Editing a minibinder against a Salegentibacter F5/8 type C domain-containing protein

Target, an F5/8 type C domain-containing protein from Salegentibacter (possibly a single domain of it): MNKNDDAEKIIDADENSVWTKQGKLPQEVIVDLGKTYNLKGFTYLPQQSRWLQGVIADYEFMLSENGKQWQKVSEGEFSNIKNNPIEQLIEFKTTKARYFKFVGKRSADDTEVFGIAEIGVITE

Starting binder: PLFEFTATLTLDGDEVRVEARLLSRDRLRATATRGDDAPREIEISRLENPTPARIRARVRQFLRRFYGFDGLFVRIEGGDLIFLRFQ

Here is the predicted structure of the unmutated complex.
């Protein structure tokens, strides 16, 4: 009797593990980084599945030291992200912050889905 | 097999250490240890195209399953991961 007693075994059923939020855009996610950093950029990896929904095309990125007073450090459109859904890297003026807000203003396919495969920040 | 991902994070005051490595082109093993508890381990098969991002996504699902980690890892340049709760 051969059993895999030490580890749970599963067959991967998810093509993507993507955090999504349904509803009218704009939508946002707010992150408490837990301490203050000097930030100079962010990264966004969109939905990677073949049947893409929630790939954000129009965005705003905001920073805060206290979670209440926000400074917009970047906004714009991710170039051709629907057809080329690679990790986006956006740089901005180095700004001290503990919190960030990523606002998805429009999805590339105009659906009511806000999707994030990965998001990150770049420190000085 | 090489390690594909390691992380340390804090959950309710406990340190959680996570390791994940690709055993083959389609098999991933992930192990997490919370504080002094016995390690928790899972092996995932039939992975397709296990990019670093997909490996990290599977680690997030594993942590959700065993520790109720409901949220998104946020990567900070330098290797830190932060648990994010969405409202």
């Amino acid at each position: 009797m051969n059993k895999n007693d030490d580890a749970e075994k599963i067959i991967d059923a998810d093509e993507n593990s993507v955090w999504t939020k349904q509803g009218k855009l704009p939508q946002e996610v707010i992150v408490d980084l837990g301490k203050t950093y000097n930030l100079k950029g962010f990264t966004y990896l969109p939905q990677q599945s073949r049947w893409l929904q929630g790939v954000i095309a129009d965005y705003e990125f905001m920073l805060s030291e206290n979670g209440k007073q926000w400074q917009k450090v970047s906004e714009g459109e991710f170039s051709n992200i629907k057809n080329n859904p690679i990790e986006q890297l956006i740089e901005f003026k180095t700004t001290k912050a503990r919190y960030f807000k990523f606002v998805g203003k429009r999805s590339a396919d105009d659906t009511e889905v806000f999707g994030i495969a990965e998001i990150g920040v770049i420190t000085e | 097999p090489l390690f594909e991902f390691t992380a340390t994070l804090t959950l309710d005051g406990d340190e959680v250490r996570v390791e994940a490595r690709l055993l083959s082109r389609d098999r991933l093993r992930a192990t997490a240890t919370r504080g002094d508890d016995a390690p928790r381990e899972i092996e995932i098969s039939r992975l397709e195209n296990p990019t670093p991002a997909r490996i990290r996504a599977r680690v997030r699902q594993f942590l959700r399953r065993f520790y109720g980690f409901d949220g998104l890892f946020v990567r900070i340049e330098g290797g830190d991961l932060i648990f994010l709760r969405f409202q």

Nothing was measured: all structures and effects on binding are a model's predictions.

1. The first candidate changed binder Leu47 to Ile, Ile76 to Phe and Glu77 to Pro. Leu47, in a loop, had no steady partner. On the fifth strand, Ile76 touched target Leu33, Tyr37 and Val121, while Glu77 touched Ile122 and hydrogen-bonded to Val121 through the backbone. The candidate greatly outperformed the start in silico and became the incumbent. Ile47 reached target Asp12, Phe76 kept only Leu33, and Pro77 rested on Val121. Proline cannot donate a backbone hydrogen bond, so nonpolar packing may have compensated, though no edit could be credited alone.

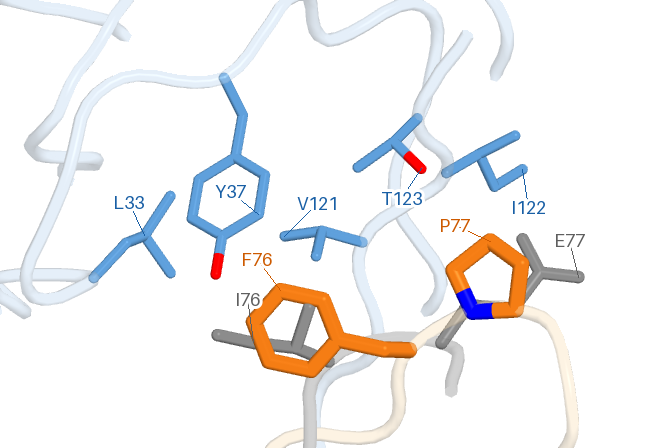
Glu77 to Pro and Ile76 to Phe near target Leu33, Tyr37 and Val121, with old side chains gray, new ones orange and target residues blue. Here and below, any dashes link polar atoms that lie close in one sampled model; the text counts only contacts that most of the models share.

2. Binder Pro39 to Ala came with Ile44 to Lys and Leu72 to Phe. Pro39 lacked a steady partner; fourth-strand Ile44 touched target Ile10 and Asp12, and fifth-strand Leu72 touched Trp19, Ile116 and Ile119. The edits were predicted to weaken binding. Phe72 added target Val29, but Lys44 held nothing, and the binder shifted, losing contacts with Ala7 and Glu8. Replacing a nonpolar anchor with a charge may have loosened that edge.

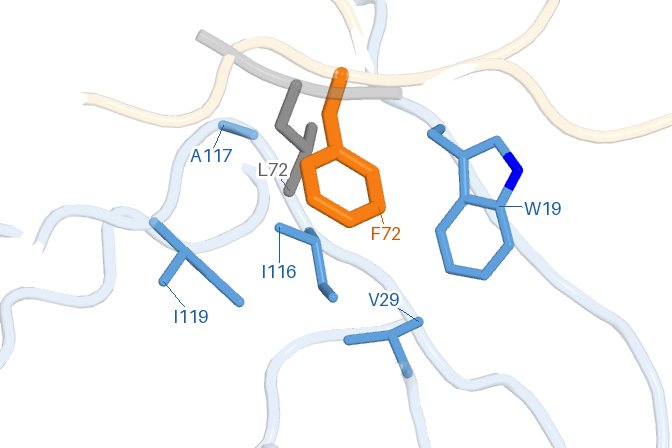
Leu72 to Phe near target Trp19, Val29, Ile116 and Ile119.

3. The edits were Arg60 to Glu, in the binder's helix, and Leu84 to Ile, on its sixth strand. Arg60 lay against target Val18 and Trp19, and Leu84 against Val31. This candidate underperformed badly in silico, with no reliable placement on the target. Glutamate was probably too short to replace arginine and may have been repelled by the acidic surface nearby.

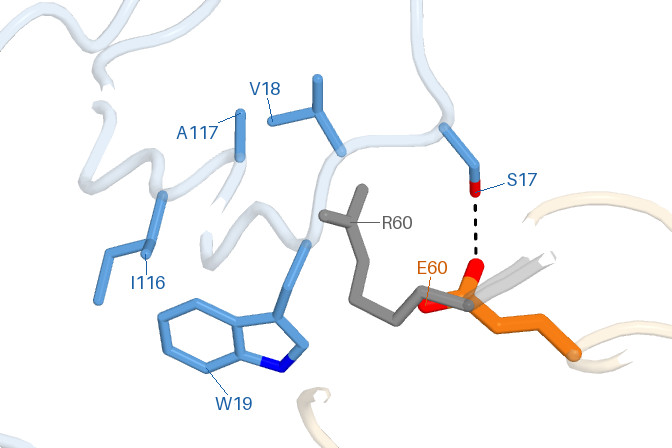
Arg60 to Glu beside target Val18 and Trp19.

4. Next came binder Pro39 to Val, Arg65 to Phe and Phe86 to Leu. Pro39 had no steady contact, helical Arg65 formed a salt bridge with target Glu8, and loop residue Phe86 covered Trp19 and Val29. The modelled interaction got weaker. The binder moved, with Phe65 meeting target Lys3, Ala7 and Ile10, and Leu86 retaining the old partners. The lost charge pair or the smaller side chain at 86 could have been responsible.

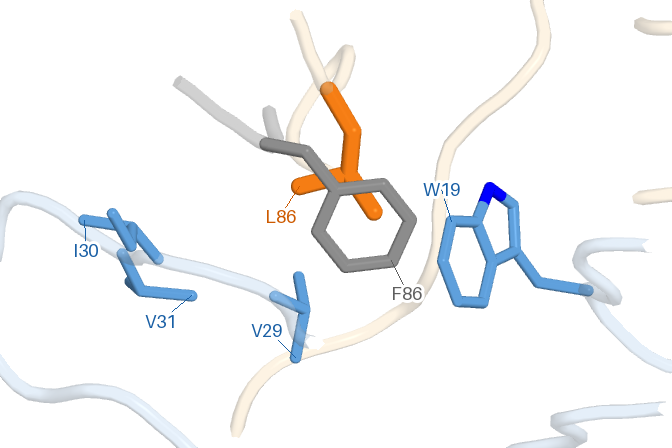
Phe86 to Leu beside target Trp19 and Val29.

5. This candidate combined binder Ile42 to Arg, Val74 to Ala and Pro77 to Ala. Fourth-strand Ile42 touched target Glu8 and Ile10, fifth-strand Val74 touched Val31 and Phe100, and Pro77 touched Val121. The combination was computed to be highly unfavorable, leaving the binding position uncertain. Each edit removed nonpolar surface, and Ala74 may have left a cavity.

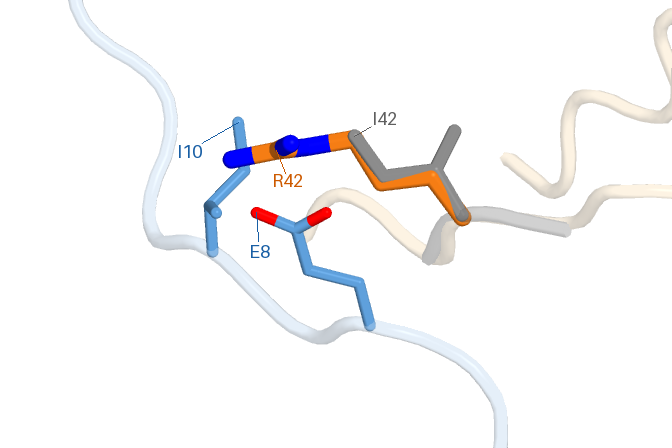
Ile42 to Arg near target Glu8 and Ile10, with the candidate laid onto the incumbent's pose.

6. Binder Arg29 to Glu joined Glu43 to Met and Asp70 to Glu. Third-strand Arg29 had no steady partner. Glu43 paired its backbone with target Glu8 and Ile10 and touched Lys9, while loop residue Asp70 hydrogen-bonded to Trp19. The edits were predicted to destabilize the complex severely, and no dependable arrangement emerged. Met43 gave up a charge suited to lysine, and the longer Glu70 may have misplaced the hydrogen bond.

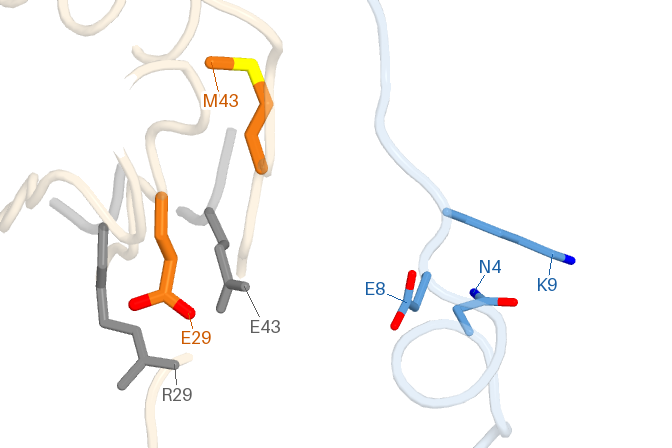
Glu43 to Met and Arg29 to Glu, with target Asn4, Glu8 and Lys9.

7. Here binder Leu72 went to Trp, Arg75 to Asn and Gln87 to Asn. Leu72 sat among target Trp19, Ile116 and Ile119; terminal Gln87 had no steady partner. Fifth-strand Arg75 made salt bridges to target Glu87 and Glu118, and backbone hydrogen bonds to Ile119 and Val121. The candidate greatly underperformed in silico and could not be confidently positioned. Tryptophan may have overfilled the hydrophobic site, while asparagine offered the glutamates no countercharge.

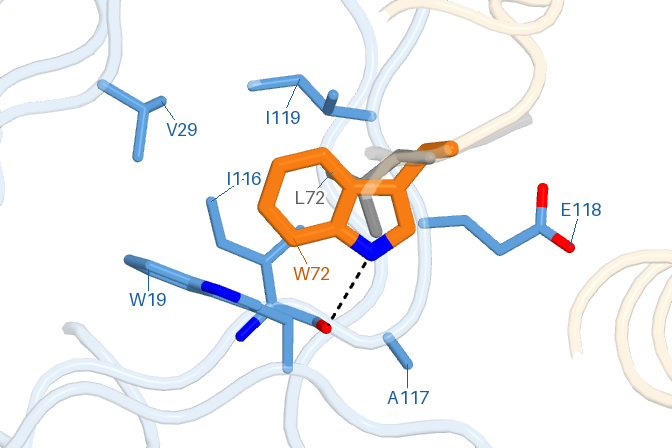
Leu72 to Trp among target Trp19, Ile116 and Ile119.

8. The binder's fifth strand received Val74 to Arg, Arg75 to Phe and Pro77 to Phe. Val74 had faced target Val31 and Phe100, Arg75 the glutamates, and Pro77 Val121. Binding was predicted to weaken sharply, with no trustworthy pose. The likely problem was reversed chemistry: a charge facing hydrophobic residues and a nonpolar ring facing acidic ones.

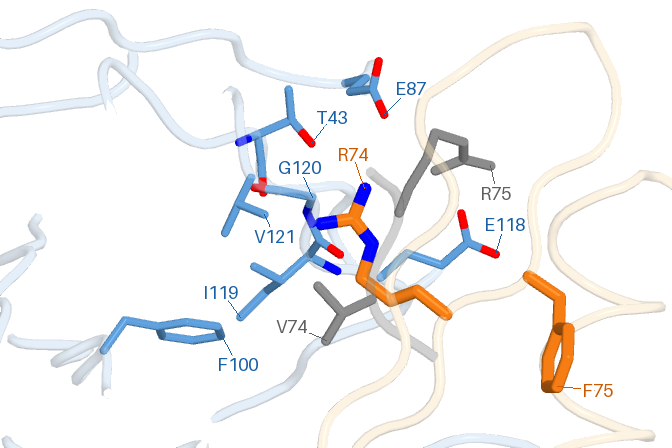
Val74 to Arg and Arg75 to Phe near target Glu87, Phe100 and Glu118, with the candidate laid onto the incumbent's pose.

9. Binder Ile47 to Thr accompanied Arg58 to Ala and Asp70 to Asn. Ile47 touched target Asp12, and Asp70 hydrogen-bonded to Trp19. Helical Arg58 formed salt bridges with target Asp12 and Asp14 and a hydrogen bond with Ser17. The modelled interaction got much weaker, and the binder's placement became unclear. Alanine could replace none of arginine's polar contacts, a plausible contributor.

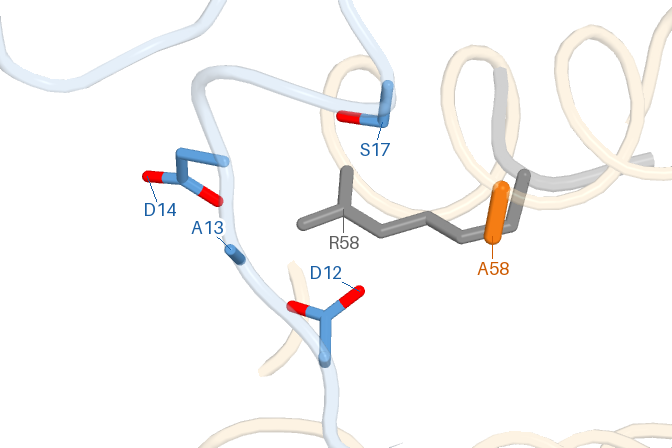
Arg58 to Ala near target Asp12, Asp14 and Ser17, with the candidate laid onto the incumbent's pose.

10. This candidate carried binder Leu72 to Arg, Phe76 to Ile and Pro77 to Tyr. Leu72 touched target Trp19, Ile116 and Ile119, Phe76 touched Leu33, and Pro77 touched Val121. The edits were computed to be strongly unfavorable and yielded no credible pose. Ile76 had been accommodated in the starting binder, so suspicion fell more on burying a charge at 72 or adding bulk at 77.

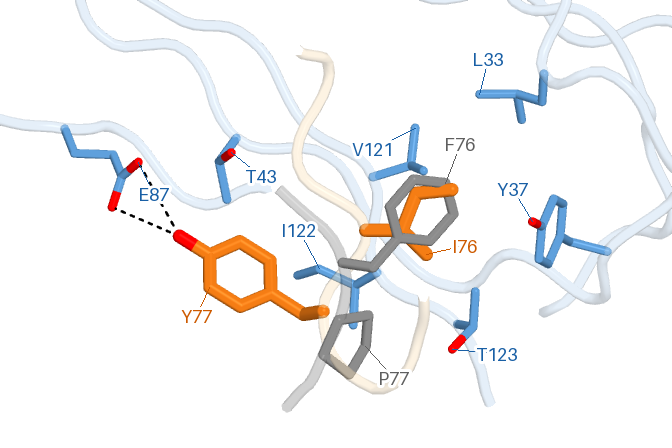
Pro77 to Tyr and Phe76 to Ile near target Leu33, Tyr37 and Val121.

11. Binder Phe5 to Leu was tried with Arg56 to Lys and Ile82 to Gln. Helical Arg56 formed a salt bridge with target Glu118; Phe5 and Ile82, on the first and sixth strands, had no steady partners. The candidate outperformed the incumbent in silico and replaced it. Lys56 kept the salt bridge and also lay against Glu118. The binder shifted, trading contacts with target Ala7 and Glu8 for an Arg54 hydrogen bond to target Asn16 and an Arg58 salt bridge to target Glu15. A better-seated helix may explain the gain.

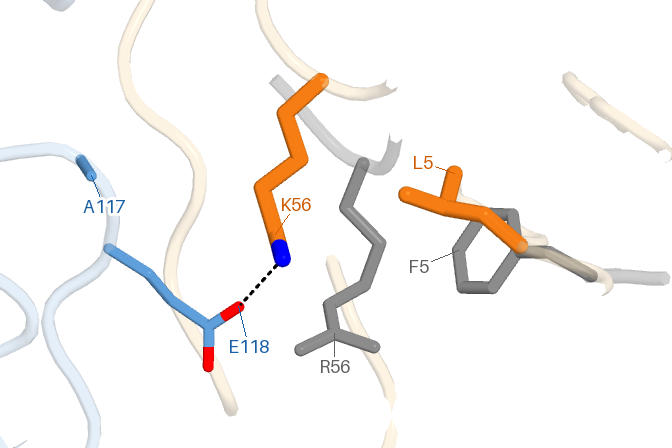
Arg56 to Lys and Phe5 to Leu, with target Ala117 and Glu118.

12. The next edits were binder Ile42 to Val, Arg58 to Val and Leu81 to Lys. Ile42 grazed target Ala7, Arg58 paired with Glu15, and sixth-strand Leu81 rested on Glu118. They were predicted to destabilize the complex greatly. Both valines reached target Ile10, but Lys81 only brushed Glu118, and the helix lost hydrogen bonds to Asn16 and Val18. The new packing apparently did not make up for those losses.

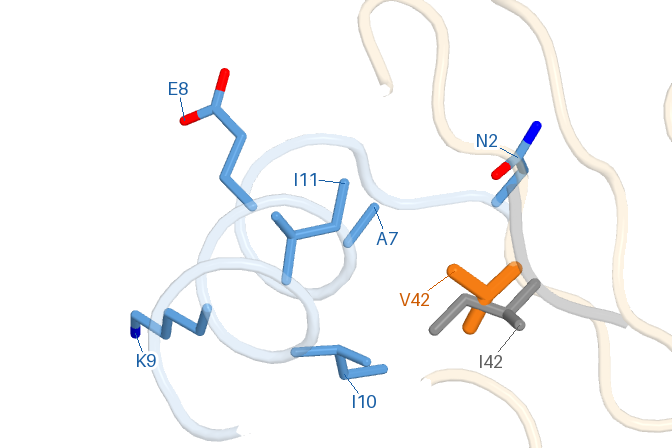
Ile42 to Val near target Ala7 and Ile10.

13. Binder Lys56 to Phe came with Val74 to Ile and Phe86 to Arg. Lys56 paired with target Glu118, Val74 touched Val31 and Phe100, and Phe86 covered Trp19 and Val29. The modelled interaction became far weaker. Ile74 kept the same partners, and Phe56 met target Leu45, Ala117 and Glu118 without a salt bridge. Arg86 merely skimmed target Trp19, Thr20 and Lys21. Losing the charge pair and the aromatic cover probably mattered more than enlarging valine.

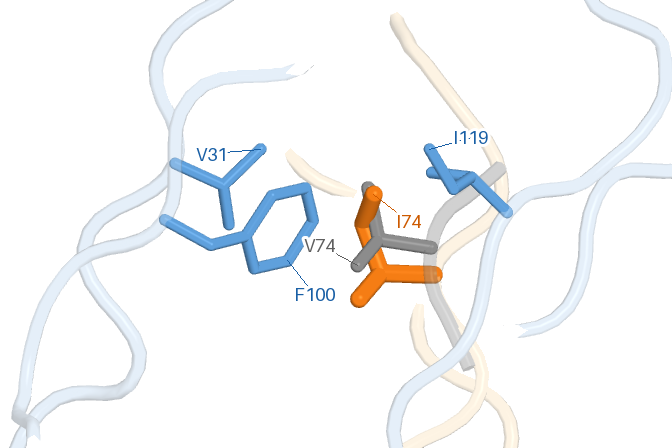
Val74 to Ile beside target Val31, Phe100 and Ile119.

14. This candidate changed binder Gln61 to Arg and Arg75 to Thr. Helical Gln61 grazed target Asp12 and Asp14; Arg75 paired with Glu118 and hydrogen-bonded to the backbone of Ile119 and Val121. The edits were predicted to weaken binding substantially. Arg61 gained a salt bridge to target Glu15, while Thr75 kept only the backbone bonds. The binder moved, and its Arg60 lost contacts with target Ser17 and Val18. Strand pairing alone seemed an insufficient substitute for arginine at 75.

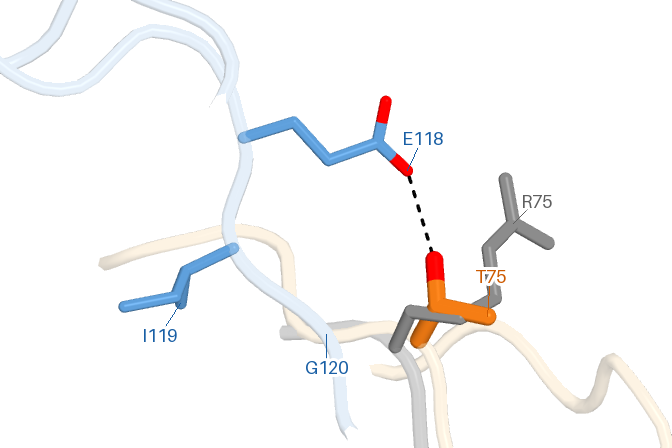
Arg75 to Thr beside target Glu118 and Ile119.

15. Binder Pro77 to Lys was paired with Leu81 to Val. Pro77 now nestled against target Tyr37, Val121 and Thr123, and Leu81 touched Glu118. In silico, the candidate underperformed by a wide margin. The binder shifted, Lys77 lay near target Lys40, and Val81 had no steady partner. Repulsion between the lysines probably compounded the lost packing.

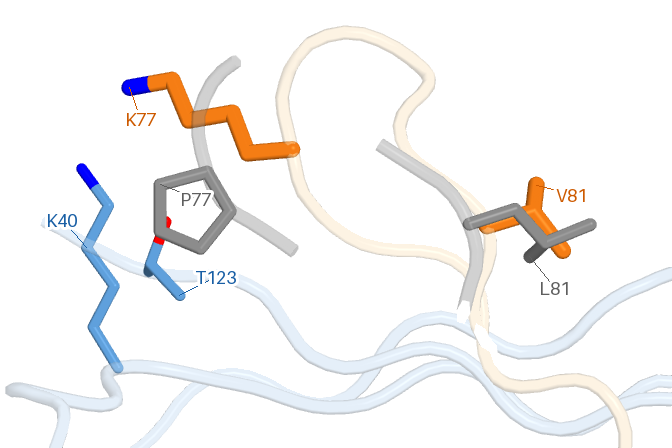
Pro77 to Lys and Leu81 to Val with target Lys40 and Thr123, showing the incumbent laid onto the new pose.

16. On the binder's sixth strand, Asp80 went to Lys and Phe83 to Leu. Neither had steadily touched the target. The edits were predicted to strengthen binding greatly, and this candidate became the incumbent. Neither new residue found a steady partner either. Elsewhere, binder Val74 gained target Ile119 and Phe86 gained target Val31, while Arg58 lost its salt bridge. Direct contacts at the edited sites did not explain the gain; subtle repacking or a more positive charge facing an acidic target might have.

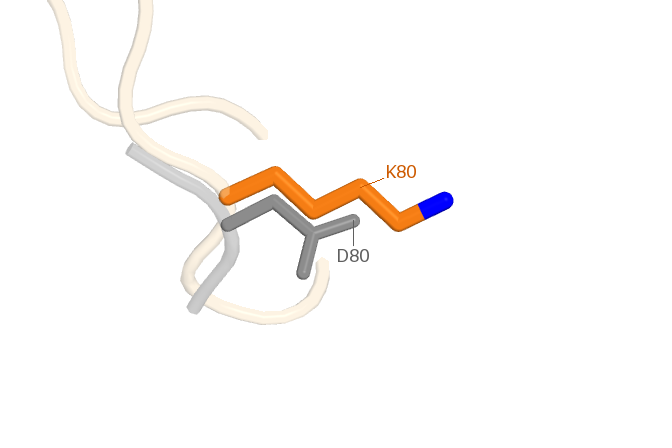
Asp80 to Lys, with no target residue close enough to be drawn.

17. Binder Ala57 to Ser joined Phe86 to Leu. Helical Ala57 touched target Asn16, and Phe86 spanned Trp19, Val29 and Val31. The pair was computed to be very unfavorable. In a shifted pose, Ser57 met target Ser17, Leu86 kept only Val29, and binder Leu72 lost that same valine. Leucine may have been too small to cover this patch, although it was never tried alone.

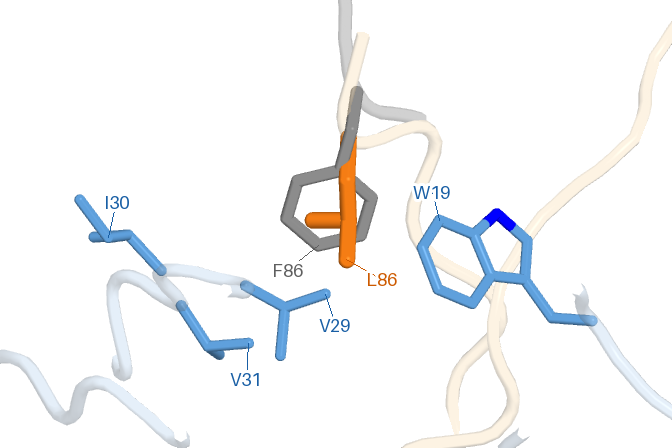
Phe86 to Leu beside target Trp19, Val29 and Val31.

Candidate 16, carrying the edits of candidates 1 and 11 as well as its own, was the best overall. It greatly outperformed the start in silico, with a confidently predicted interface.

Final binder: PLFELTATLTLDGDEVRVEARLLSRDRLRATATRGDDAPREIEISRIENPTPARIKARVRQFLRRFYGFDGLFVRFPGGKLQLLRFQ

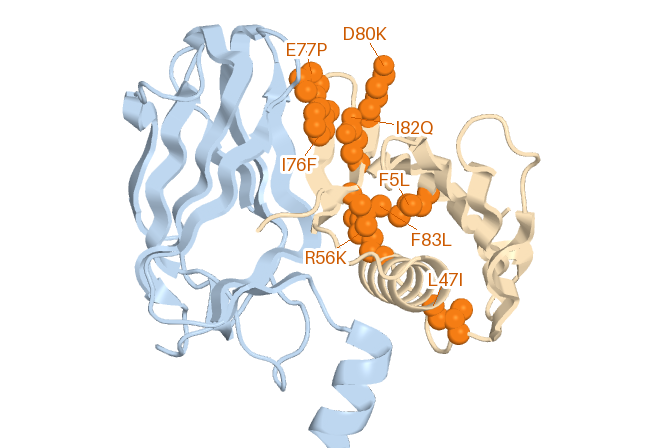
The final complex, with the target pale blue, the binder pale orange and side chains that differ from the start as orange spheres.

The predictions favored a binder strand paired with the backbone of target Ile119 and Val121, supported by hydrophobic packing. Medium-sized nonpolar side chains, binder Leu72, Val74 and Leu84, and the aromatic Phe86 together covered target Trp19, Val29, Val31, Phe100, Ile116 and Ile119. Binder Phe76 met target Leu33, and compact Pro77 fitted against target Tyr37, Val121 and Thr123.

Alongside this, the predictions favored positive charges: binder Lys56 and Arg75 paired with target Glu118, which Leu81 also touched. From the helix, Arg54 engaged target Glu15 and Asn16, while the long Arg60 reached target Val18 and Trp19. Since edits always came in groups, these preferences remain inferences. The modelled results argued against charges at binder positions 72, 74 and 86, shrinking 74 or 86, placing lysine or a large ring at 77, and removing the positive charge at 56, 60 or 75.